Side-chain changes in a nanobody modelled against a DUF2789 domain-containing protein

Target, a DUF2789 domain-containing protein from Oceanospirillaceae: MLYYDTEMQQLFKQLGLNDDPDSIDDFIEQNKIYTHELHIADAPCWSKSQSDFLRESIYYDSKWSDSIDELDIILRN

Starting nanobody (VHH), 115 residues: QVQLVESGGGLVQAGGSLRLSCAASGFTVSKKAMAWYRQAPGKEREWVAAILRGGGSTKYADSVKGRFTISRDNAKNTVYLQMNSLKPEDTAVYYCYVKAGRQYWGQGTQVTVSA

Predicted complex (target, then binder):
Amino acid sequence: MLYYDTEMQQLFKQLGLNDDPDSIDDFIEQNKIYTHELHIADAPCWSKSQSDFLRESIYYDSKWSDSIDELDIILRN
Amino acid sequence: QVQLVESGGGLVQAGGSLRLSCAASGFTVSKKAMAWYRQAPGKEREWVAAILRGGGSTKYADSVKGRFTISRDNAKNTVYLQMNSLKPEDTAVYYCYVKAGRQYWGQGTQVTVSA
């Protein structure tokens, strides 16, 4: 696994984003979160539907929670 | 209950090496992305390195690339930061971090690099 596992790629597909490794890398580089206290769902890169999905998935501890927690870490690099 | 305990900090001369350890409990280190942060006096906490779950892809801040290596030992449930070619600007308290629903931080370990 060079960059991202299957679960992360499925999260990107669920968000309506290109899920190939290069596209995931580009998304992360273009959308870094520099504000430490900003909730991931409140980042400016999301549409309203994407933000709502992330917020609900975290709130209900869905199957997506682990992948969203990982995305949270890598967006703040 | 999630706990993170850092160790391995200390005083070292510029050019030297240290290995920091983060002993984790309450979760399995291979199943979560984990990170190291550092905070120098009067500065905001900054990201240093991350290791992704599973196969363990790693990412580094530009300021430490090629000098620091993040790794883990699943048998010991521990994450490491190998710090080589240390510089005075690496002086900081180093914190281990995991996002597992909530944010969890260790207590920090002081690293001091003298000229």

The site combines the target's N-terminal residues, an acidic helical surface from Asp66 to Asp72, and the adjoining Ile73, Ile74 and Asn77. The binder meets it with all three CDR loops and framework Trp47. Numbering is sequential along each chain and follows no antibody scheme. Every structure and outcome here comes from computational prediction, with nothing measured in an assay. Each round modifies the running best, initially the starting nanobody.

When A35L+S57G is applied, predicted binding weakens. In CDR1, Leu35 packs against target Ile73, which alanine only grazed, while in CDR2, Gly57 gives up serine's hydrogen bond to the backbone of target Tyr3. Binder Gly56 bonds to that backbone instead, but Ala33, Leu52 and Tyr97 of the binder all lose packing, suggesting a poorer overall fit.

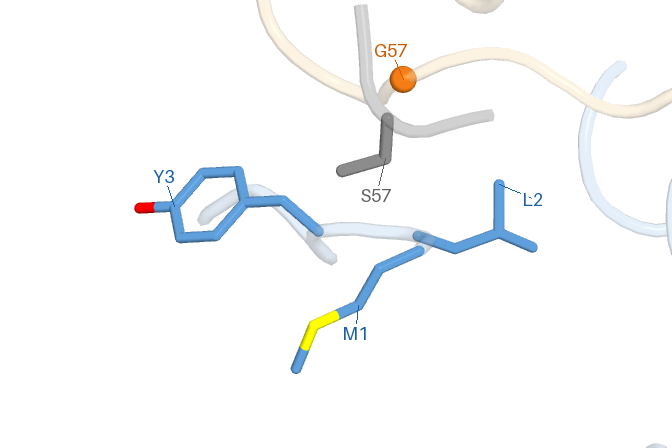
S57G near target Met1, Leu2 and Tyr3, with the old side chain gray, the new one orange and target residues blue. The close-ups each come from a single predicted structure, whose polar contacts are dashed; only those that persist from model to model count as bonds in the text.

A100R, in CDR3, is predicted to be indistinguishable from the running best. Arginine, like alanine, only brushes target Asp69. Binder Lys32 gains a salt bridge to that aspartate without evident benefit.

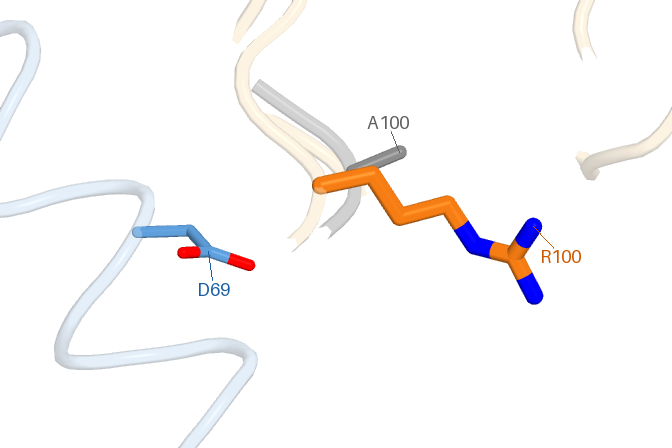
A100R beside target Asp69.

The next change is K32R, and the modelled binder is about as tight as the running best. In CDR1, arginine keeps lysine's salt bridge to target Asp66 and also reaches Asp69. Binder Lys99 loses its bridge to target Asp72, so gain and loss may cancel.

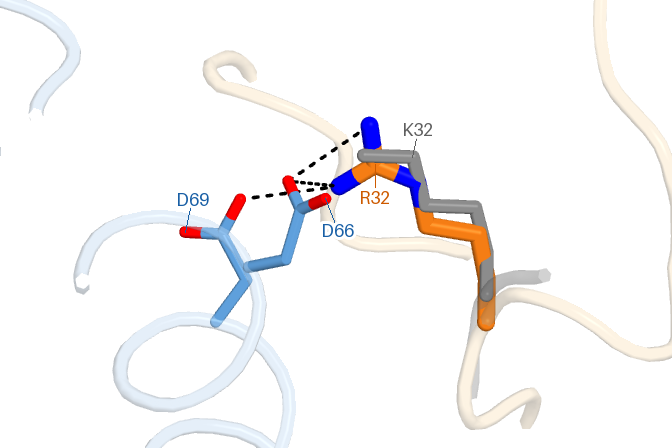
K32R with target Asp66 and Asp69.

With L52F+S57N, predicted binding weakens. In CDR2, Phe52 retains leucine's packing on target Glu70 and Ile74 but trades Tyr4 for Leu2. Asn57 preserves the bond to the backbone of target Tyr3. The ring may fit less well, although the two changes cannot be separated.

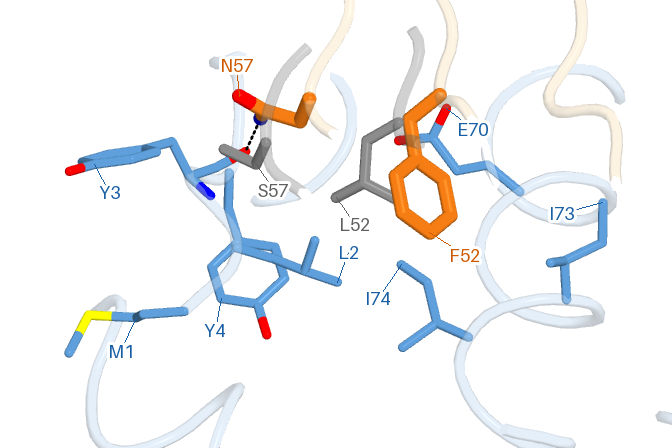
L52F+S57N with target Met1 to Tyr4, Glu70, Ile73 and Ile74.

S57T probably binds much like the running best. Threonine keeps a hydroxyl and the hydrogen bond to the backbone of target Tyr3. Added packing on target Leu2 brings no clear gain.

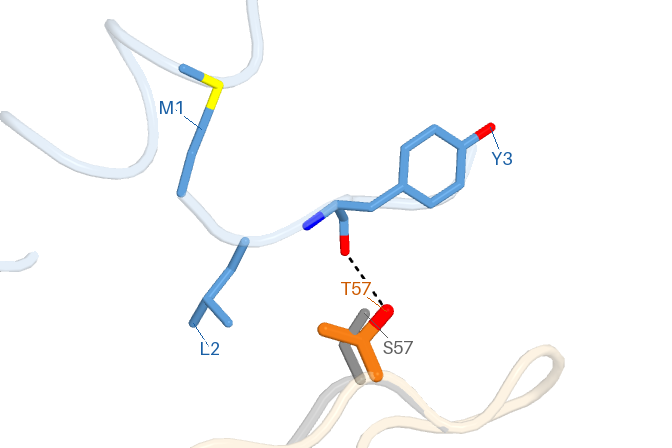
S57T beside target Met1, Leu2 and Tyr3.

For L52K, the prediction is a far looser binder, with no reliable placement on the target. Leucine sat against target Tyr4, Glu70 and Ile74. A charged amine is probably costly in this largely nonpolar spot, even with a glutamate nearby.

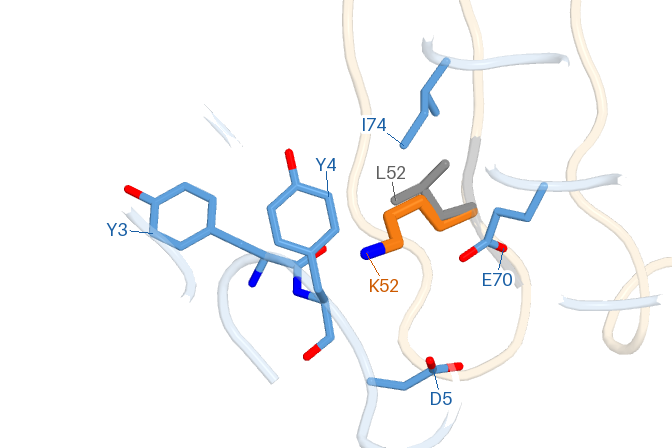
L52K laid onto the earlier design's pose, with target Tyr3, Tyr4, Asp5, Glu70 and Ile74.

When R53N+Y97E is applied, modelled binding weakens. In CDR2, Arg53 formed salt bridges with target Asp5 and Glu70 and a hydrogen bond to Ser67; neutral Asn53 holds only Glu70. In CDR3, Glu97 packs on target Ile73 as tyrosine did, but binder Lys99 loses its bridge to target Asp69. Both changes make the binder more negative, which plausibly suits an acidic site poorly.

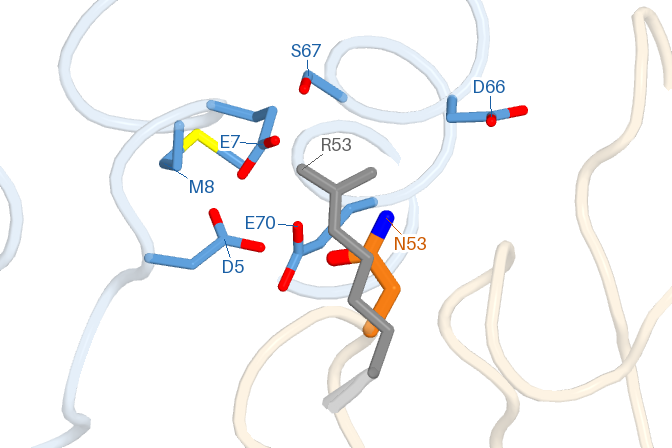
R53N with target Asp5, Glu7, Met8, Asp66, Ser67 and Glu70.

Y97H+K99L is probably much looser than the running best, and the complex cannot be modelled with confidence. Both original CDR3 residues packed on target Ile73, and Lys99 also paired with target Asp69 and Asp72. Leucine cannot supply that charge, though the smaller ring at 97 may also matter.

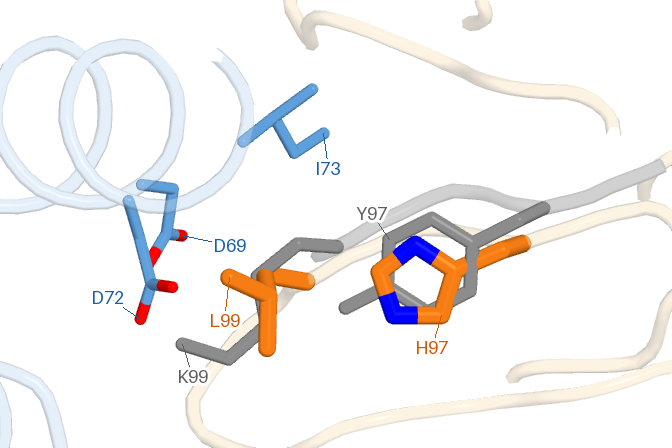
Y97H+K99L with target Asp69, Asp72 and Ile73.

K32I+S57I gives a binder predicted to be looser than the running best. Ile32 loses the salt bridge to target Asp66 and makes no lasting contact. Ile57 packs on target Tyr3 and Tyr4 but lacks the hydroxyl that bonded to the backbone. Binder Lys99 also releases target Asp72. The new packing apparently cannot replace these polar interactions.

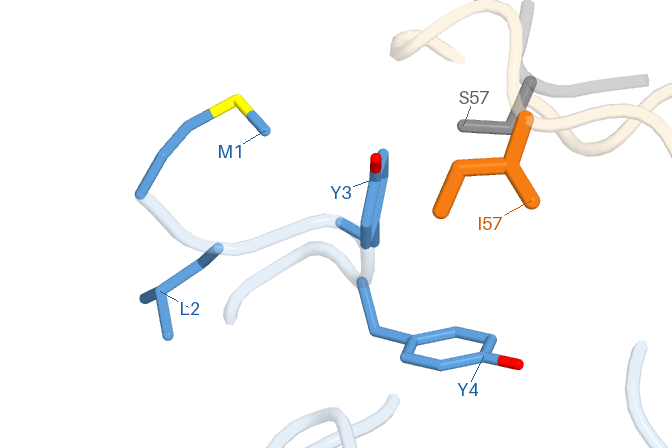
S57I beside target Met1, Leu2, Tyr3 and Tyr4.

Under L52W+R53F, predicted binding weakens sharply, and no dependable pose emerges. Tryptophan may crowd the space leucine filled between target Tyr4 and Ile74, while phenylalanine cannot pair with target Asp5 or Glu70 as arginine did. Either could be responsible.

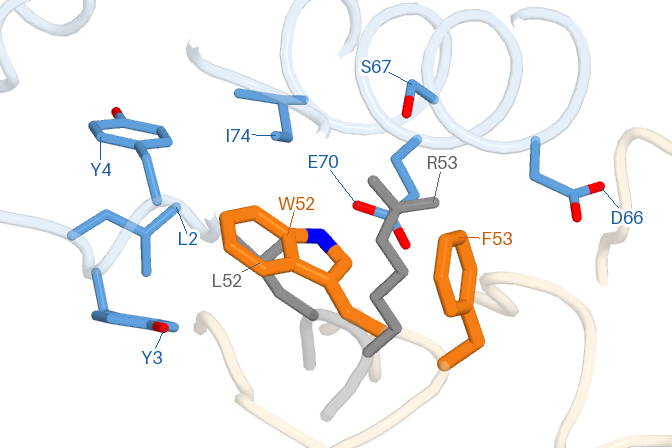
L52W+R53F with target Leu2 to Tyr4, Asp66, Ser67, Glu70 and Ile74.

L52F+G101E is probably far looser than the running best, with its position on the target unresolved. In CDR3, Gly101 made a backbone hydrogen bond to target Asp69, and glutamate would bring a like charge close. Phe52 still allowed a bound model alongside Asn57, which casts suspicion on Glu101 without isolating it.

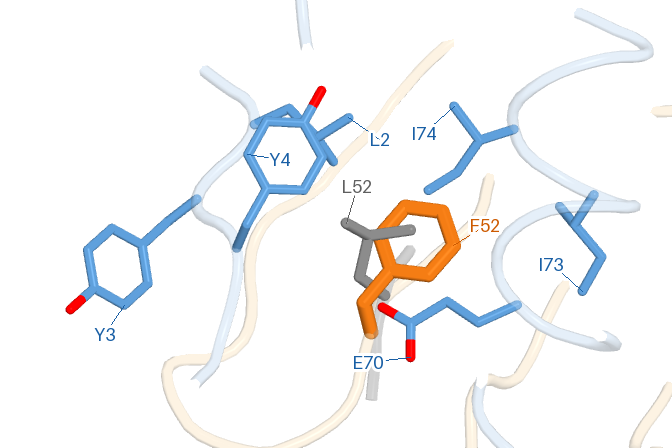
L52F with target Leu2 to Tyr4, Glu70, Ile73 and Ile74.

The next pair is K59N+K99G, and the modelled binder is looser than the running best. In CDR2, Asn59 packs on target Leu2, whereas lysine made only glancing contacts. Gly99 forfeits the salt bridges to target Asp69 and Asp72 and the packing on Ile73, and binder Gly101 loses its backbone bond. These CDR3 losses are the likelier cause.

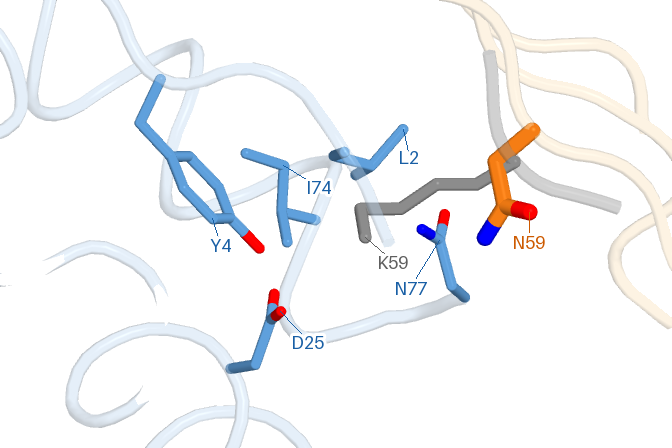
K59N with target Leu2, Tyr4, Asp25, Ile74 and Asn77.

When T28I+R53K is applied, predicted binding strengthens, and this design becomes the running best. CDR1 position 28 makes no sustained contact as either residue. Lys53 keeps the hydrogen bonds to target Ser67 and Glu70 and the salt bridge to Asp5, exchanges the Glu70 bridge for Glu7, and adds packing on Asp5 and Asp66. Binder Lys32 also engages target Asp69. Lysine may fit this acidic cluster better, but an indirect contribution from Ile28 remains possible.

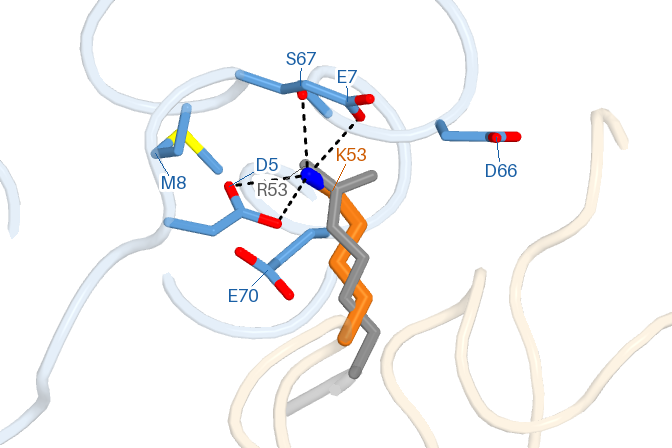
R53K with target Asp5, Glu7, Met8, Asp66, Ser67 and Glu70.

K31S+A33S is probably much looser than the running best and yields no trustworthy complex. In CDR1, Lys31 only skimmed target Asp66, while Ala33 packed on target Glu70. A hydroxyl may be unwelcome in that close contact, and the lost positive charge could add to the cost.

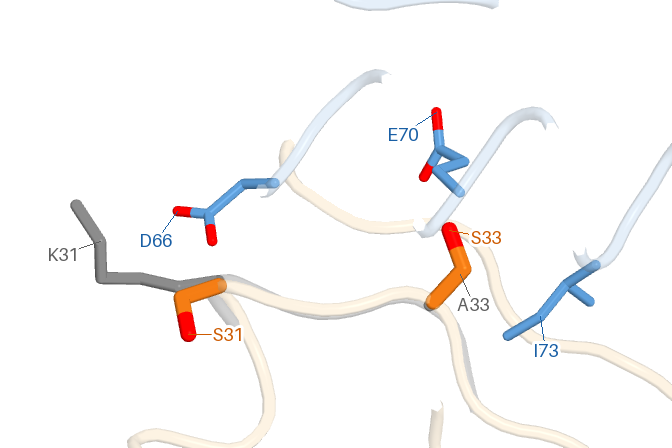
K31S+A33S laid onto the earlier design's pose, with target Asp66, Glu70 and Ile73.

K99R+A100R gives a binder predicted to be tighter, and it becomes the running best. Like the lysine it replaces, Arg99 packs on target Asp69, Asp72 and Ile73 and bridges to Asp72. Arg100 still only grazes target Asp69, so the contacts do not explain the gain. A100R alone was neutral in the starting design, which hints at Arg99 or the combination.

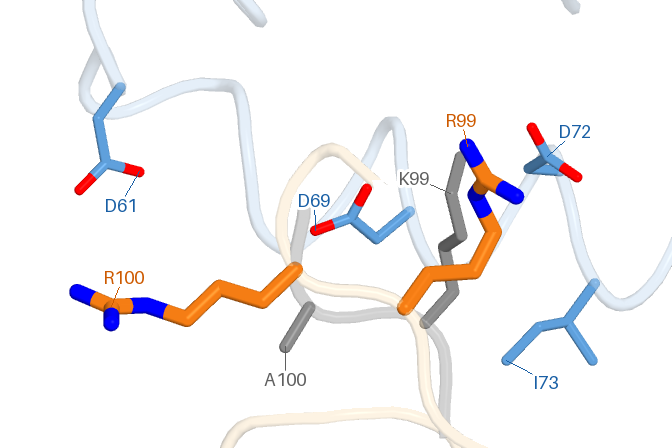
K99R+A100R with target Asp61, Asp69, Asp72 and Ile73.

With S57L+T58N, modelled binding weakens. Leu57 loses serine's hydrogen bond and packing at target Tyr3, and Asn58 loses threonine's faint contact with target Leu2. Binder Leu52 and Lys59 also stop packing on Leu2, and binder Lys53 on target Asp5, suggesting that CDR2 sits less closely against the target's N-terminus.

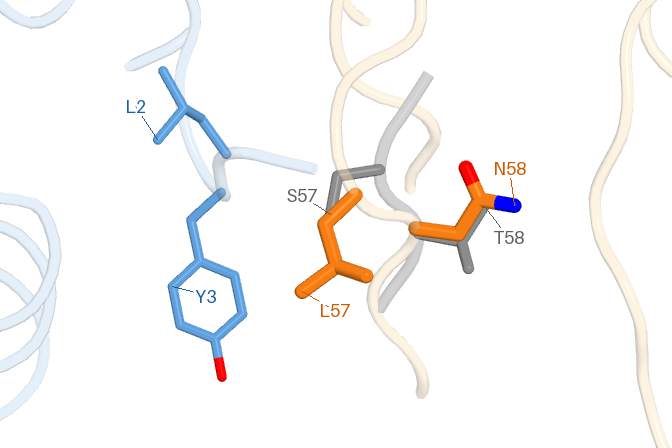
S57L+T58N beside target Leu2 and Tyr3.

K31S+R99K is probably looser than the running best. Ser31 grazes target Asp66 much as lysine did. Lys99 retains the salt bridge to target Asp72 but no longer packs on it, and binder Lys53 loses packing on target Asp5. This fits a preference for Arg99, although K31S may contribute. Because Ser31 permits a bound model here, Ala33 looks the more sensitive position in the earlier pair.

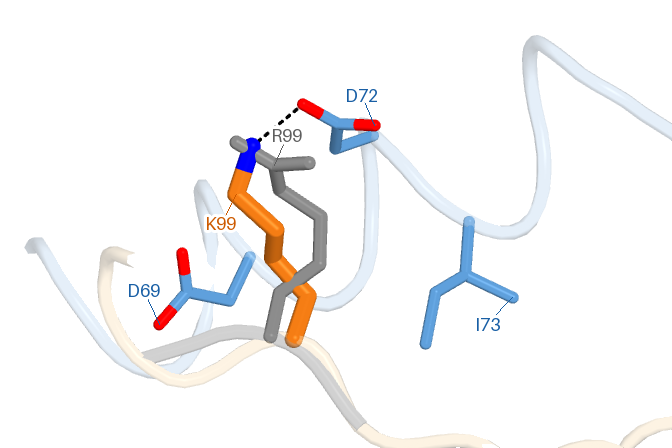
R99K with target Asp69, Asp72 and Ile73.

The change evaluated next is A50F, and the modelled binder is tighter, becoming the running best. In CDR2, alanine scarcely reached target Ile73 and Asn77; phenylalanine packs on both and on Leu2 and Ile74, apparently filling a mostly hydrophobic gap. Binder Tyr37 gains a hydrogen bond to target Asn77 and binder Lys59 one to its backbone, while binder Leu52 shifts from target Tyr4 to Ile74.

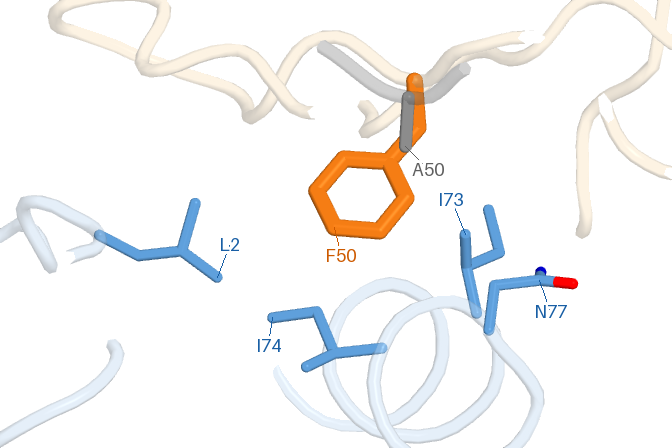
A50F with target Leu2, Ile73, Ile74 and Asn77.

The best design overall carries T28I+A50F+R53K+K99R+A100R. It is predicted to bind far more tightly than the start, with a confidently modelled interface in which binder Arg100 forms a salt bridge to target Asp61.

Final sequence: QVQLVESGGGLVQAGGSLRLSCAASGFIVSKKAMAWYRQAPGKEREWVAFILKGGGSTKYADSVKGRFTISRDNAKNTVYLQMNSLKPEDTAVYYCYVRRGRQYWGQGTQVTVSA

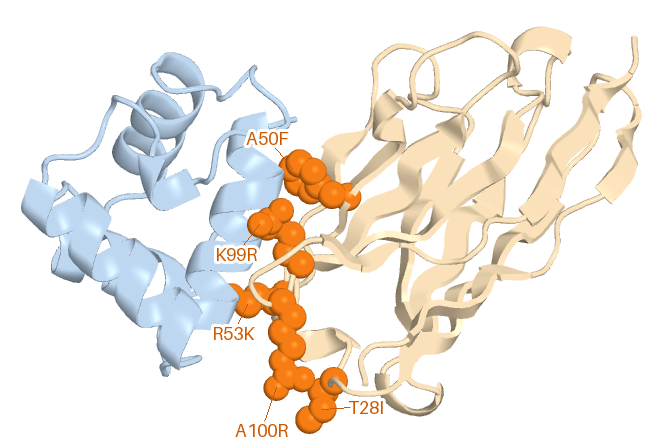
The final complex, with the target pale blue, the binder pale orange and side chains that differ from the start as orange spheres.

For this target, the predictions favor positive side chains facing the acidic residues: lysine or arginine at binder position 32 for target Asp66 and Asp69, probably lysine at 53 for Asp5 and Glu7, and probably arginine at 99 for Asp72. They favor nonpolar packing around target Leu2, Ile73 and Ile74, supplied by binder Phe50, Leu52 and Tyr97. Serine or threonine suits position 57, bonding to the backbone of target Tyr3, and the small binder residues Ala33 and Gly101 appear worth keeping.

The predictions disfavor lysine at 52. With less certainty, because these changes came in pairs, they also disfavor aromatic rings at 52, loss of charge at 32, 53 or 99, loss of the hydroxyl at 57, serine at 33, and glutamate at 97 or 101.